# Design review of a minibinder against a SelB winged-helix protein

The target was an elongation factor SelB fourth winged-helix domain-containing protein from Flavonifractor, possibly represented here by a single domain.

Target sequence: MEALARGGPAAGALPRSPLGSPRPSEEAERELAALYRQLGLAAPAWERVEPRFAGRIKEARRALRRLRERGELAELAPGRYVHRAAAAAAERALRDSFGEHPFRLAQARDILGLSRGDTLLLLELWDSTGVTRREGDARRFT

Starting binder, 66 residues: MLTREERRRRRRVRRAYRALRRAFREATDAFLESNGNGLTSEEEDEEFLRYFRRYRRILRRLEALM

Here is the predicted structure of the unmutated complex.
């Protein structure tokens, strides 16, 4: 019953290699990546994520560093991360709406379903990485 | 191989980096809370972003020295 429900992560998170089980740090890494993919654009502070790994904190911190180094997680603000797939999906949604036309913060916020502050952080990330460029009170994809 | 003086310098830079990162995180969290509750104006948001960009740049410079 509950053991079967707890086996759910094994369906996608822990591949069964004929040669052996993944190391604890590799397991934490896959689990952390999957969690941030599930969180989408909701970038909670790391202190709210870390307790999910009680008993494996060092592995979780190592996993976070590795995912950041590989560019799978982008840092929106200190301790707040977004998975590159979620950022890419958000970018696609806005490109589908605006193409080459400028857009404003409120338009992006409404399409993405985010708070104004969370939208600001995402747009700031994109400005800083060359995905968007500010033009007065609006932004445009580059 | 790092000298004793260079190891001391790197430790000081790491401490400064951690302190700044913590303060910046706390300021960002306070902004997001106020903004999420509708308590910040557009002018306040832009002022926050000016500070945000500056402190992010400083953090990156400190990281490069570690």
């Amino acid at each position: 019953m509950e053991a079967l429900a707890r086996g759910g992560p094994a369906a996608g998170a822990l591949p069964r290699s004929p040669l052996g089980s993944p190391r604890p740090s590799e397991e934490a890494e896959r689990e952390l990546a999957a969690l941030y993919r599930q969180l989408g654009l909701a970038a909670p502070a790391w202190e709210r994520v870390e307790p999910r790994f009680a008993g494996r904190i060092k592995e979780a911190r190592r996993a976070l560093r590795r995912l950041r180094e590989r560019g799978e997680l982008a840092e929106l603000a200190p301790g707040r991360y977004v998975h590159r797939a979620a950022a890419a999906a958000a970018e696609r949604a806005l490109r589908d709406s605006f193409g080459e036309h400028p857009f404003r913060l409120a338009q992006a916020r409404d399409i993405l379903g985010l708070s104004r502050g969370d939208t600001l952080l995402l747009l700031e990330l994109w400005d800083s990485t060359g995905v968007t460029r500010r033009e007065g009170d609006a932004r445009r994809f580059t | 191989m790092l000298t004793r003086e260079e190891r001391r310098r790197r430790r000081r830079v790491r401490r400064a980096y951690r302190a700044l990162r913590r303060a910046f995180r706390e300021a960002t969290d306070a902004f997001l809370e106020s903004n999420g509750n509708g308590l910040t104006s557009e002018e306040e948001d832009e002022e926050f972003l000016r500070y945000f960009r500056r402190y992010r740049r400083i953090l990156r410079r400190l990281e490069a020295l570690m």

The site combined nonpolar target residues (Ala77, Pro78, Leu120 and Leu121) with charged ones, including Glu47, Glu75, Arg80, Arg116, Glu124 and Arg134. The binder met it with two helices. All structures and outcomes described here were predicted by computation, and none was measured in an experiment.

Each candidate was made by mutating the best binder so far, called the template, and was compared with it.

## 1. Gly36→Lys

Gly36→Lys was expected to enhance affinity. The glycine, in the binder's first helix, had no steady contact, whereas lysine lay against target Ser115 and formed a salt bridge with target Asp118. The new charge pair probably outweighed the loss of packing between binder Asn35 and target Arg116. This candidate became the template.

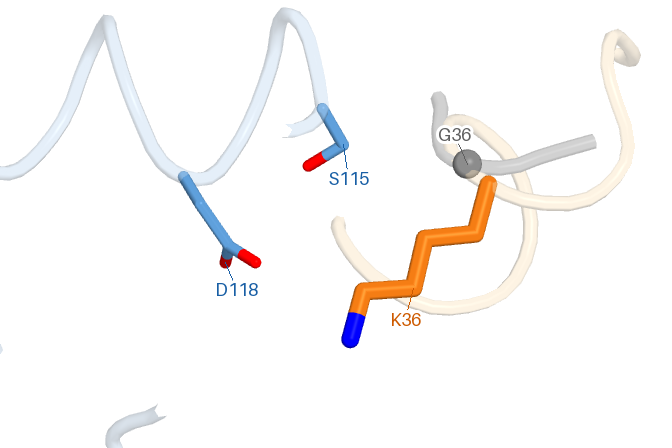
Gly36→Lys is shown near target Ser115 and Asp118, with the old residue in gray, the new one in orange and target residues in blue. Dashes in these pictures mark polar contacts in a single prediction; a bond that most other predictions lack is treated as absent in the text.

## 2. Arg21→Ser

With Arg21→Ser, the design ranked lower. From the first helix, arginine had paired with target Glu75, hydrogen-bonded to Tyr81 and rested on Pro78. Serine only grazed Pro78, and binder Leu49 lost contact with target Leu120. Arginine's reach and charge seemed worth its proximity to the like-charged target Arg68, and it stayed.

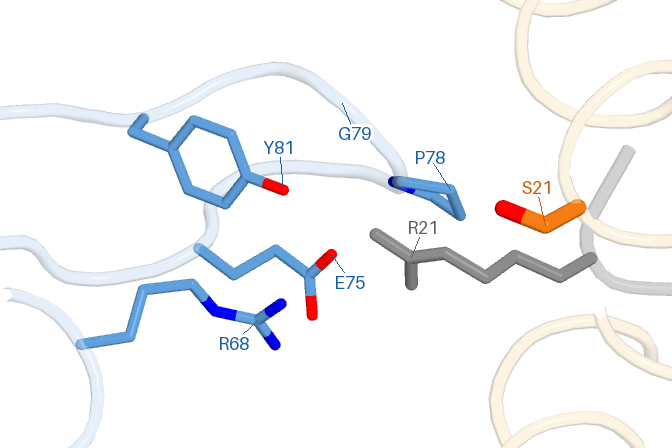
Arg21→Ser is shown with target Arg68, Glu75, Pro78 and Tyr81.

## 3. Phe24→Tyr and Leu49→Ile

The predicted effect of combining Phe24→Tyr and Leu49→Ile was strongly negative. Position 24 still met target Pro78, and position 49, in the second helix, still met target Leu120 and Glu124. Binder Arg53 even lost a like-charge approach to target Arg134. The contacts did not explain the drop, and this candidate could not separate the mutations. Neither was kept.

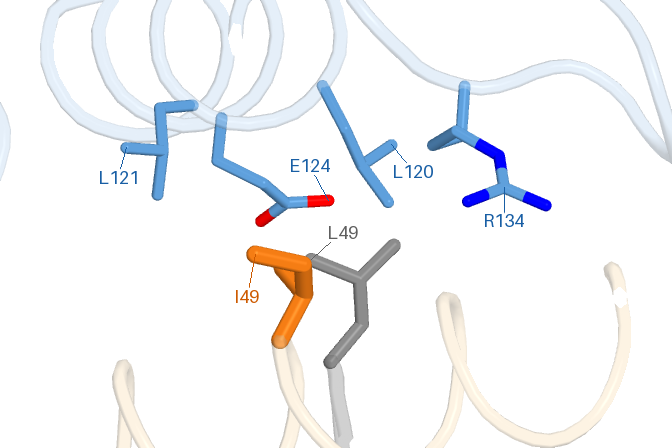
Leu49→Ile is shown among target Leu120, Leu121, Glu124 and Arg134.

## 4. Arg25→Ala

Arg25→Ala ranked higher and was carried forward. Alanine preserved this first-helix position's contact with target Pro78 but gave up packing and a salt bridge with target Glu47. A compact, helix-favoring residue may have suited the spot better than a flexible arginine, since exposed salt bridges often contribute little.

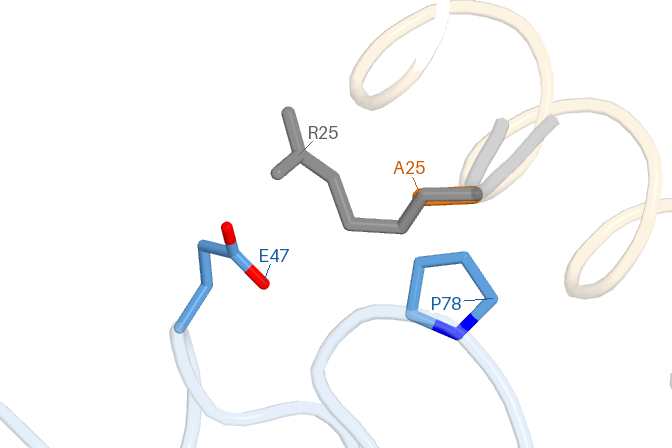
Arg25→Ala appears beside target Glu47 and Pro78.

## 5. Phe24→Leu and Thr28→Val

Together, Phe24→Leu and Thr28→Val were expected to enhance affinity. Leucine took over the phenylalanine's contact with target Pro78. One helical turn along, threonine had only brushed target Ala77 and Leu121, while valine settled against Ala77. Exchanging a hydroxyl for a methyl group plausibly suited this nonpolar patch, although neither mutation could be credited alone. Both entered the template.

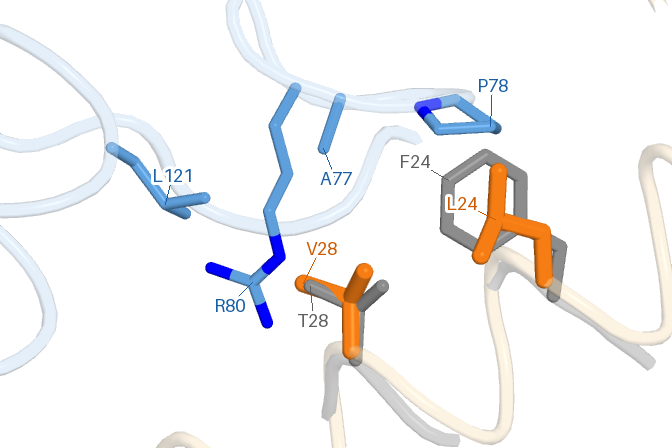
Phe24→Leu and Thr28→Val are drawn with target Ala77, Pro78, Arg80 and Leu121.

## 6. Glu63→Phe

Glu63→Phe left the ranking about the same. Neither residue, near the end of the second helix, made steady contact with the target, so the aromatic ring apparently had nothing to pack against. The template was unchanged.

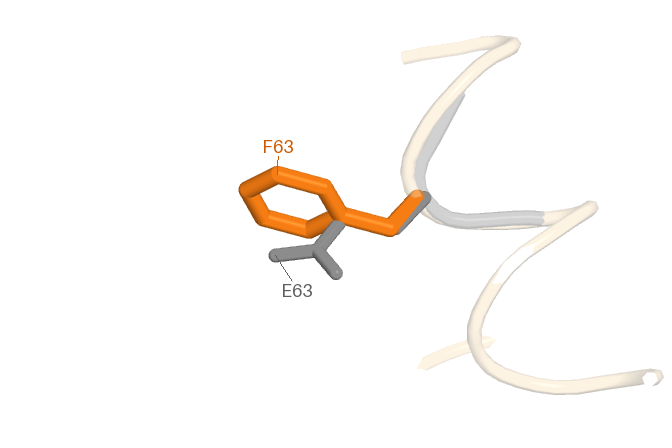
Glu63→Phe is shown with no target residue close enough to draw.

## 7. Asp45→Glu

The predicted effect of Asp45→Glu was neutral, and it was not adopted. Either acid, on the second helix, formed a salt bridge with target Arg116 and touched Leu120. Binder Phe31 shifted from target Gly117 to Leu120, and binder Arg56 gained packing against target Glu124. The extra length seemed unimportant with the charge preserved.

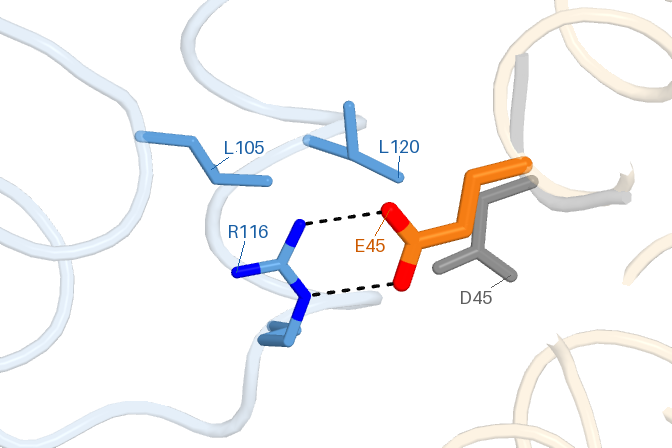
Asp45→Glu appears with target Leu105, Arg116 and Leu120.

## 8. Phe31→Ala

Phe31→Ala was expected to reduce affinity. The ring had extended from the first helix onto target Gly117, while alanine made no lasting contact. Glycine leaves the backbone accessible, and a large side chain was probably needed to cover it. Phe31 was retained.

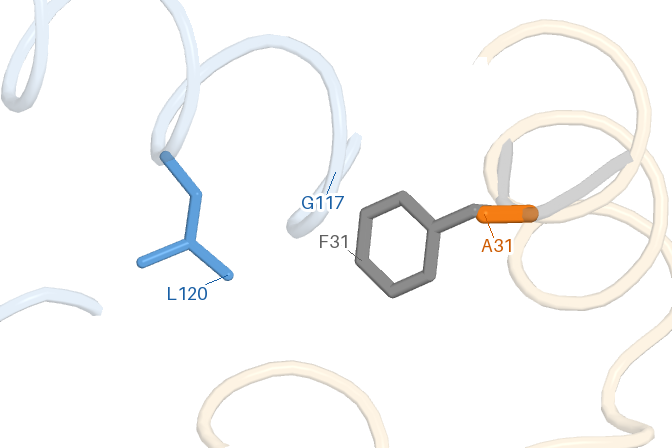
Phe31→Ala is shown facing target Gly117 and Leu120.

## 9. Leu24→Tyr

The Leu24→Tyr candidate ranked far lower and was set aside. Tyrosine still touched target Pro78, but binder Phe52 lost target Ala77, and binder Arg53 came near the like-charged target Arg139. Because earlier templates had accommodated phenylalanine here, the hydroxyl may have been harder to fit than the ring. Tyrosine could therefore also have contributed to the drop in candidate 3.

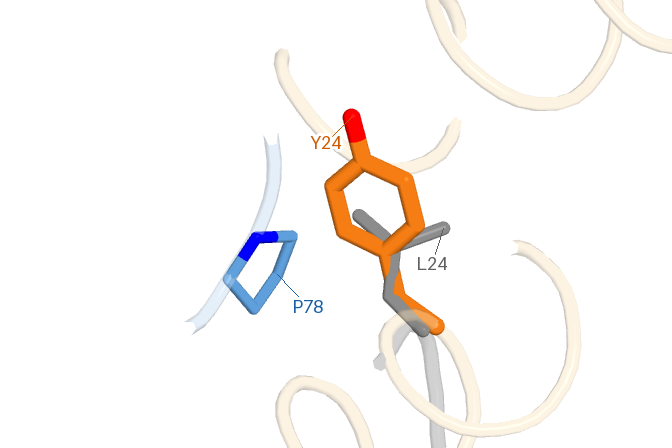
Leu24→Tyr is drawn next to target Pro78.

## 10. Asp45→Lys and Phe52→Leu

Pairing Asp45→Lys with Phe52→Leu was expected to reduce affinity sharply. Lysine replaced the salt bridge to target Arg116 with a like-charge encounter. Leucine, farther along the second helix, kept target Ala77 but traded Leu121 for Pro78.

The first helix changed partners too. Binder Arg21 lost its bridge to target Glu75, and binder Ala25 and Phe31 lost their packing. Binder Tyr17 gained a hydrogen bond to target Arg68, and binder Arg18 met the like-charged target Arg61. Repulsion and the smaller nonpolar side chain were both plausible causes, but neither was isolated. Both mutations were dropped.

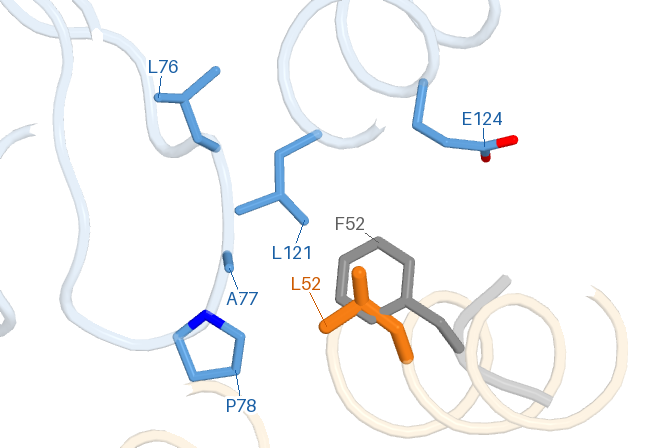
Phe52→Leu is shown among target Leu76, Ala77, Pro78, Leu121 and Glu124.

## 11. Leu20→Ile

Leu20→Ile made no appreciable difference to predicted affinity. Neither isomer engaged the target steadily from this first-helix position, and the loss of contact between binder Ala25 and target Pro78 carried no evident cost. Leucine stayed.

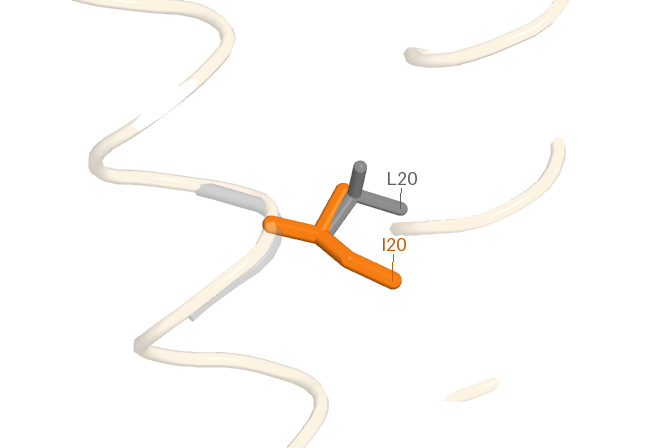
Leu20→Ile appears alone, with no target residue near enough to include.

## 12. Ala25→Pro

For Ala25→Pro, the predicted effect was strongly negative. Contact with target Pro78 persisted, and binder Leu32 and Arg56 gained packing against target Asp118 and Glu124, respectively. The likelier explanation lay in the backbone: proline lacks the amide hydrogen used in helical bonding and may have strained the first helix. The template kept alanine.

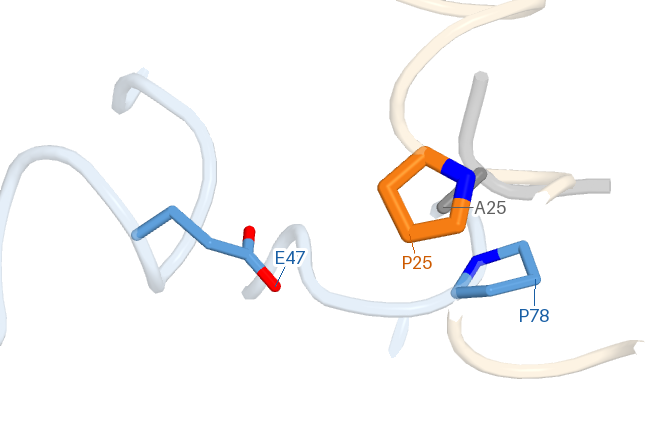
Ala25→Pro is drawn with target Glu47 and Pro78.

## 13. Val28→Phe

Val28→Phe ranked far below the template and was discarded. The ring reached target Leu121 as well as Ala77, and binder Phe52 gained contact with target Pro78. However, binder Arg21 came off Pro78, and binder Arg56 lost its salt bridge to target Glu124. The added bulk may have disturbed the fit of both helices.

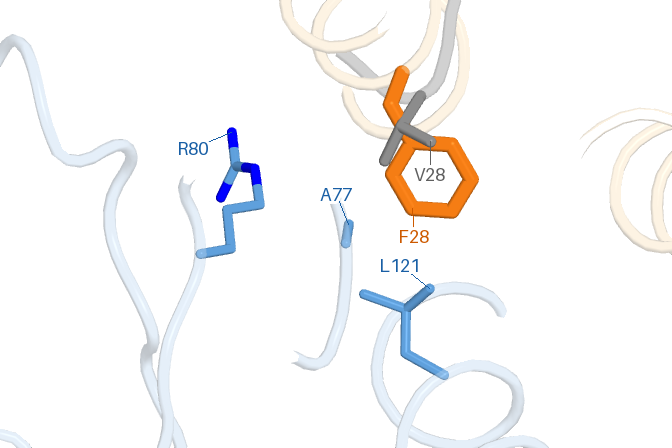
Val28→Phe is shown against target Ala77, Arg80 and Leu121.

## 14. Asp29→Glu

After Asp29→Glu, expected affinity was essentially unchanged. The longer acid, on the first helix, kept the salt bridge to target Arg80 and added another to target Arg48. Its greater flexibility may have offset that gain, and the mutation was not carried forward.

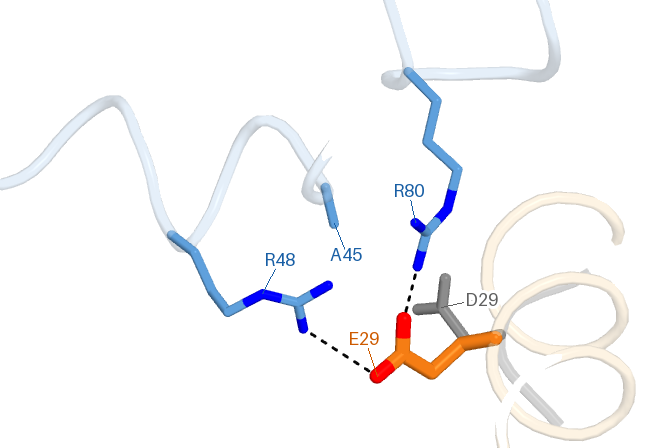
Asp29→Glu appears near target Ala45, Arg48 and Arg80.

## 15. Arg56→Met

Arg56→Met ranked about level with the template. This second-helix position exchanged a salt bridge with target Glu124 for packing against target Pro78, which binder Ala25 no longer touched. The changes may have balanced, or the bridge may have mattered little. Arginine remained.

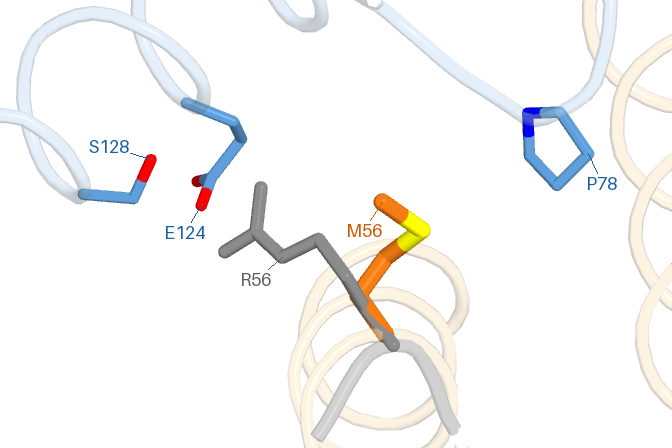
Arg56→Met is drawn with target Pro78, Glu124 and Ser128.

## 16. Glu46→Pro

Glu46→Pro had a negative predicted effect and was not kept. The salt bridge to target Arg134 disappeared with no steady contact in its place, and neighboring binder Asp45 lost its bridge to target Arg116. Binder Asn35 rearranged around target Arg116 and Gly117, binder Phe31 gained target Leu120, and binder Ala25 left target Pro78. Both the lost charge pairing and distortion of the second helix could have contributed.

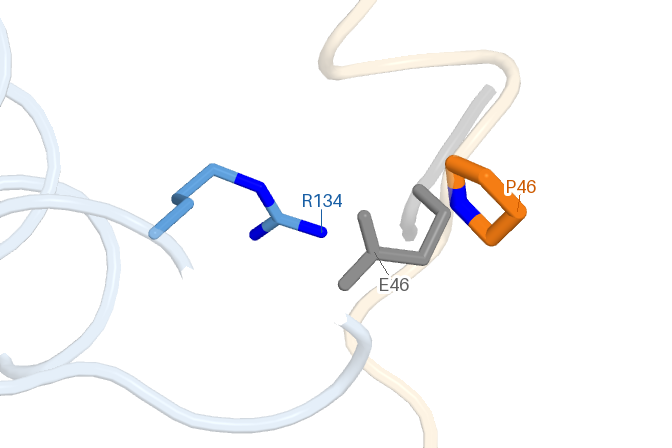
Glu46→Pro is shown opposite target Arg134.

## 17. Asn35→Ile

The ranking held roughly steady with Asn35→Ile. A hydrogen bond from the first helix to the backbone of target Gly117 gave way to packing against Arg116 and Gly117. That packing may have compensated for other losses, as binder Phe31, Phe52 and Arg56 parted from target Gly117, Leu121 and Glu124, respectively. The template kept asparagine.

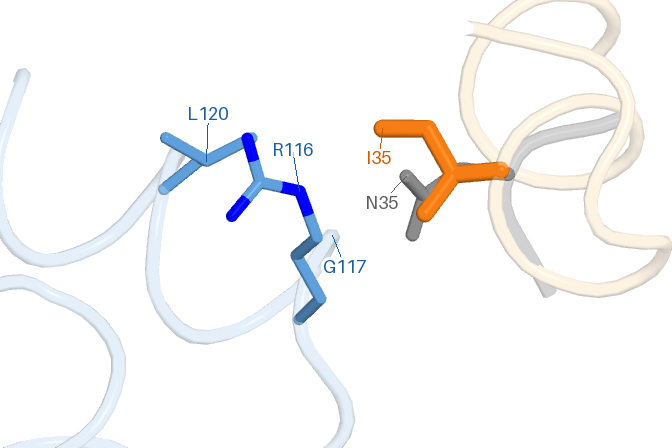
Asn35→Ile appears beside target Arg116, Gly117 and Leu120.

## 18. Val28→Asp

Val28→Asp was expected to reduce affinity greatly and was rejected. Valine had rested on target Ala77, but the mutant could not be placed reliably on the target, so its contacts were unknown. The cost of burying a charge against a nonpolar patch was a plausible explanation.

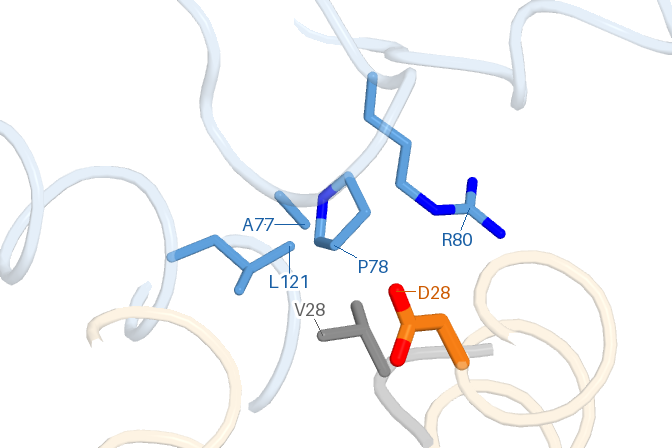
Val28→Asp is drawn with target Ala77, Pro78, Arg80 and Leu121.

## The final design and what the predictions favored

The best design overall was candidate 5: MLTREERRRRRRVRRAYRALRRALAEAVDAFLESNKNGLTSEEEDEEFLRYFRRYRRILRRLEALM

It carried Phe24→Leu, Arg25→Ala, Thr28→Val and Gly36→Lys. It ranked far higher than the starting binder, and its interface was predicted with confidence.

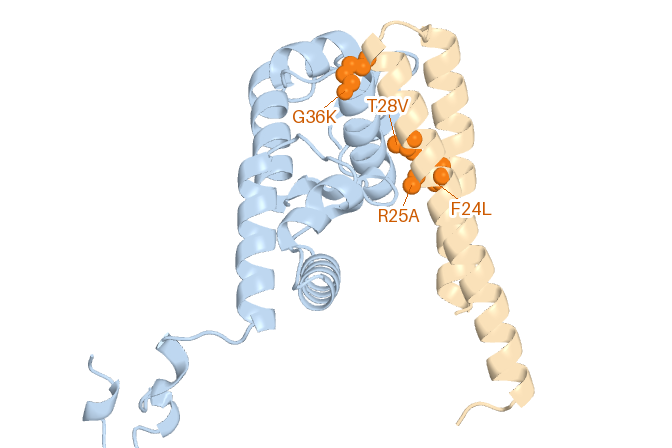
The whole final complex is shown with the target in pale blue, the binder in pale orange and the side chains that differ from the start as orange spheres.

Against target Ala77 and Pro78, the predictions favored modestly sized nonpolar side chains: binder Ala25, plus Leu24 and Val28, whose benefit was seen only as a pair. Over target Gly117, they preferred the large ring of binder Phe31 to alanine. Binder Leu32, Leu49 and Phe52 completed the packing around target Leu120 and Leu121, though none was mutated alone.

Around this patch, the predictions favored complementary charges: binder Arg21 facing target Glu75 and Tyr81, and acids at binder positions 45 and 46 facing target Arg116 and Arg134. Support for the acids was less direct, because they were removed only alongside another mutation or by proline. Lysine was preferred to glycine at binder position 36, although its bridge to target Asp118 was not among the final model's steady contacts. Not every salt bridge helped: adding one at binder position 29 changed little, as did trading one away at 56. Mutations at the noncontacting positions 20 and 63 were also neutral.

The predictions argued against shortening binder Arg21 or Phe31, and against tyrosine at 24, an aromatic or acidic residue at 28, proline at 25 or 46, and the combination of Lys45 with Leu52.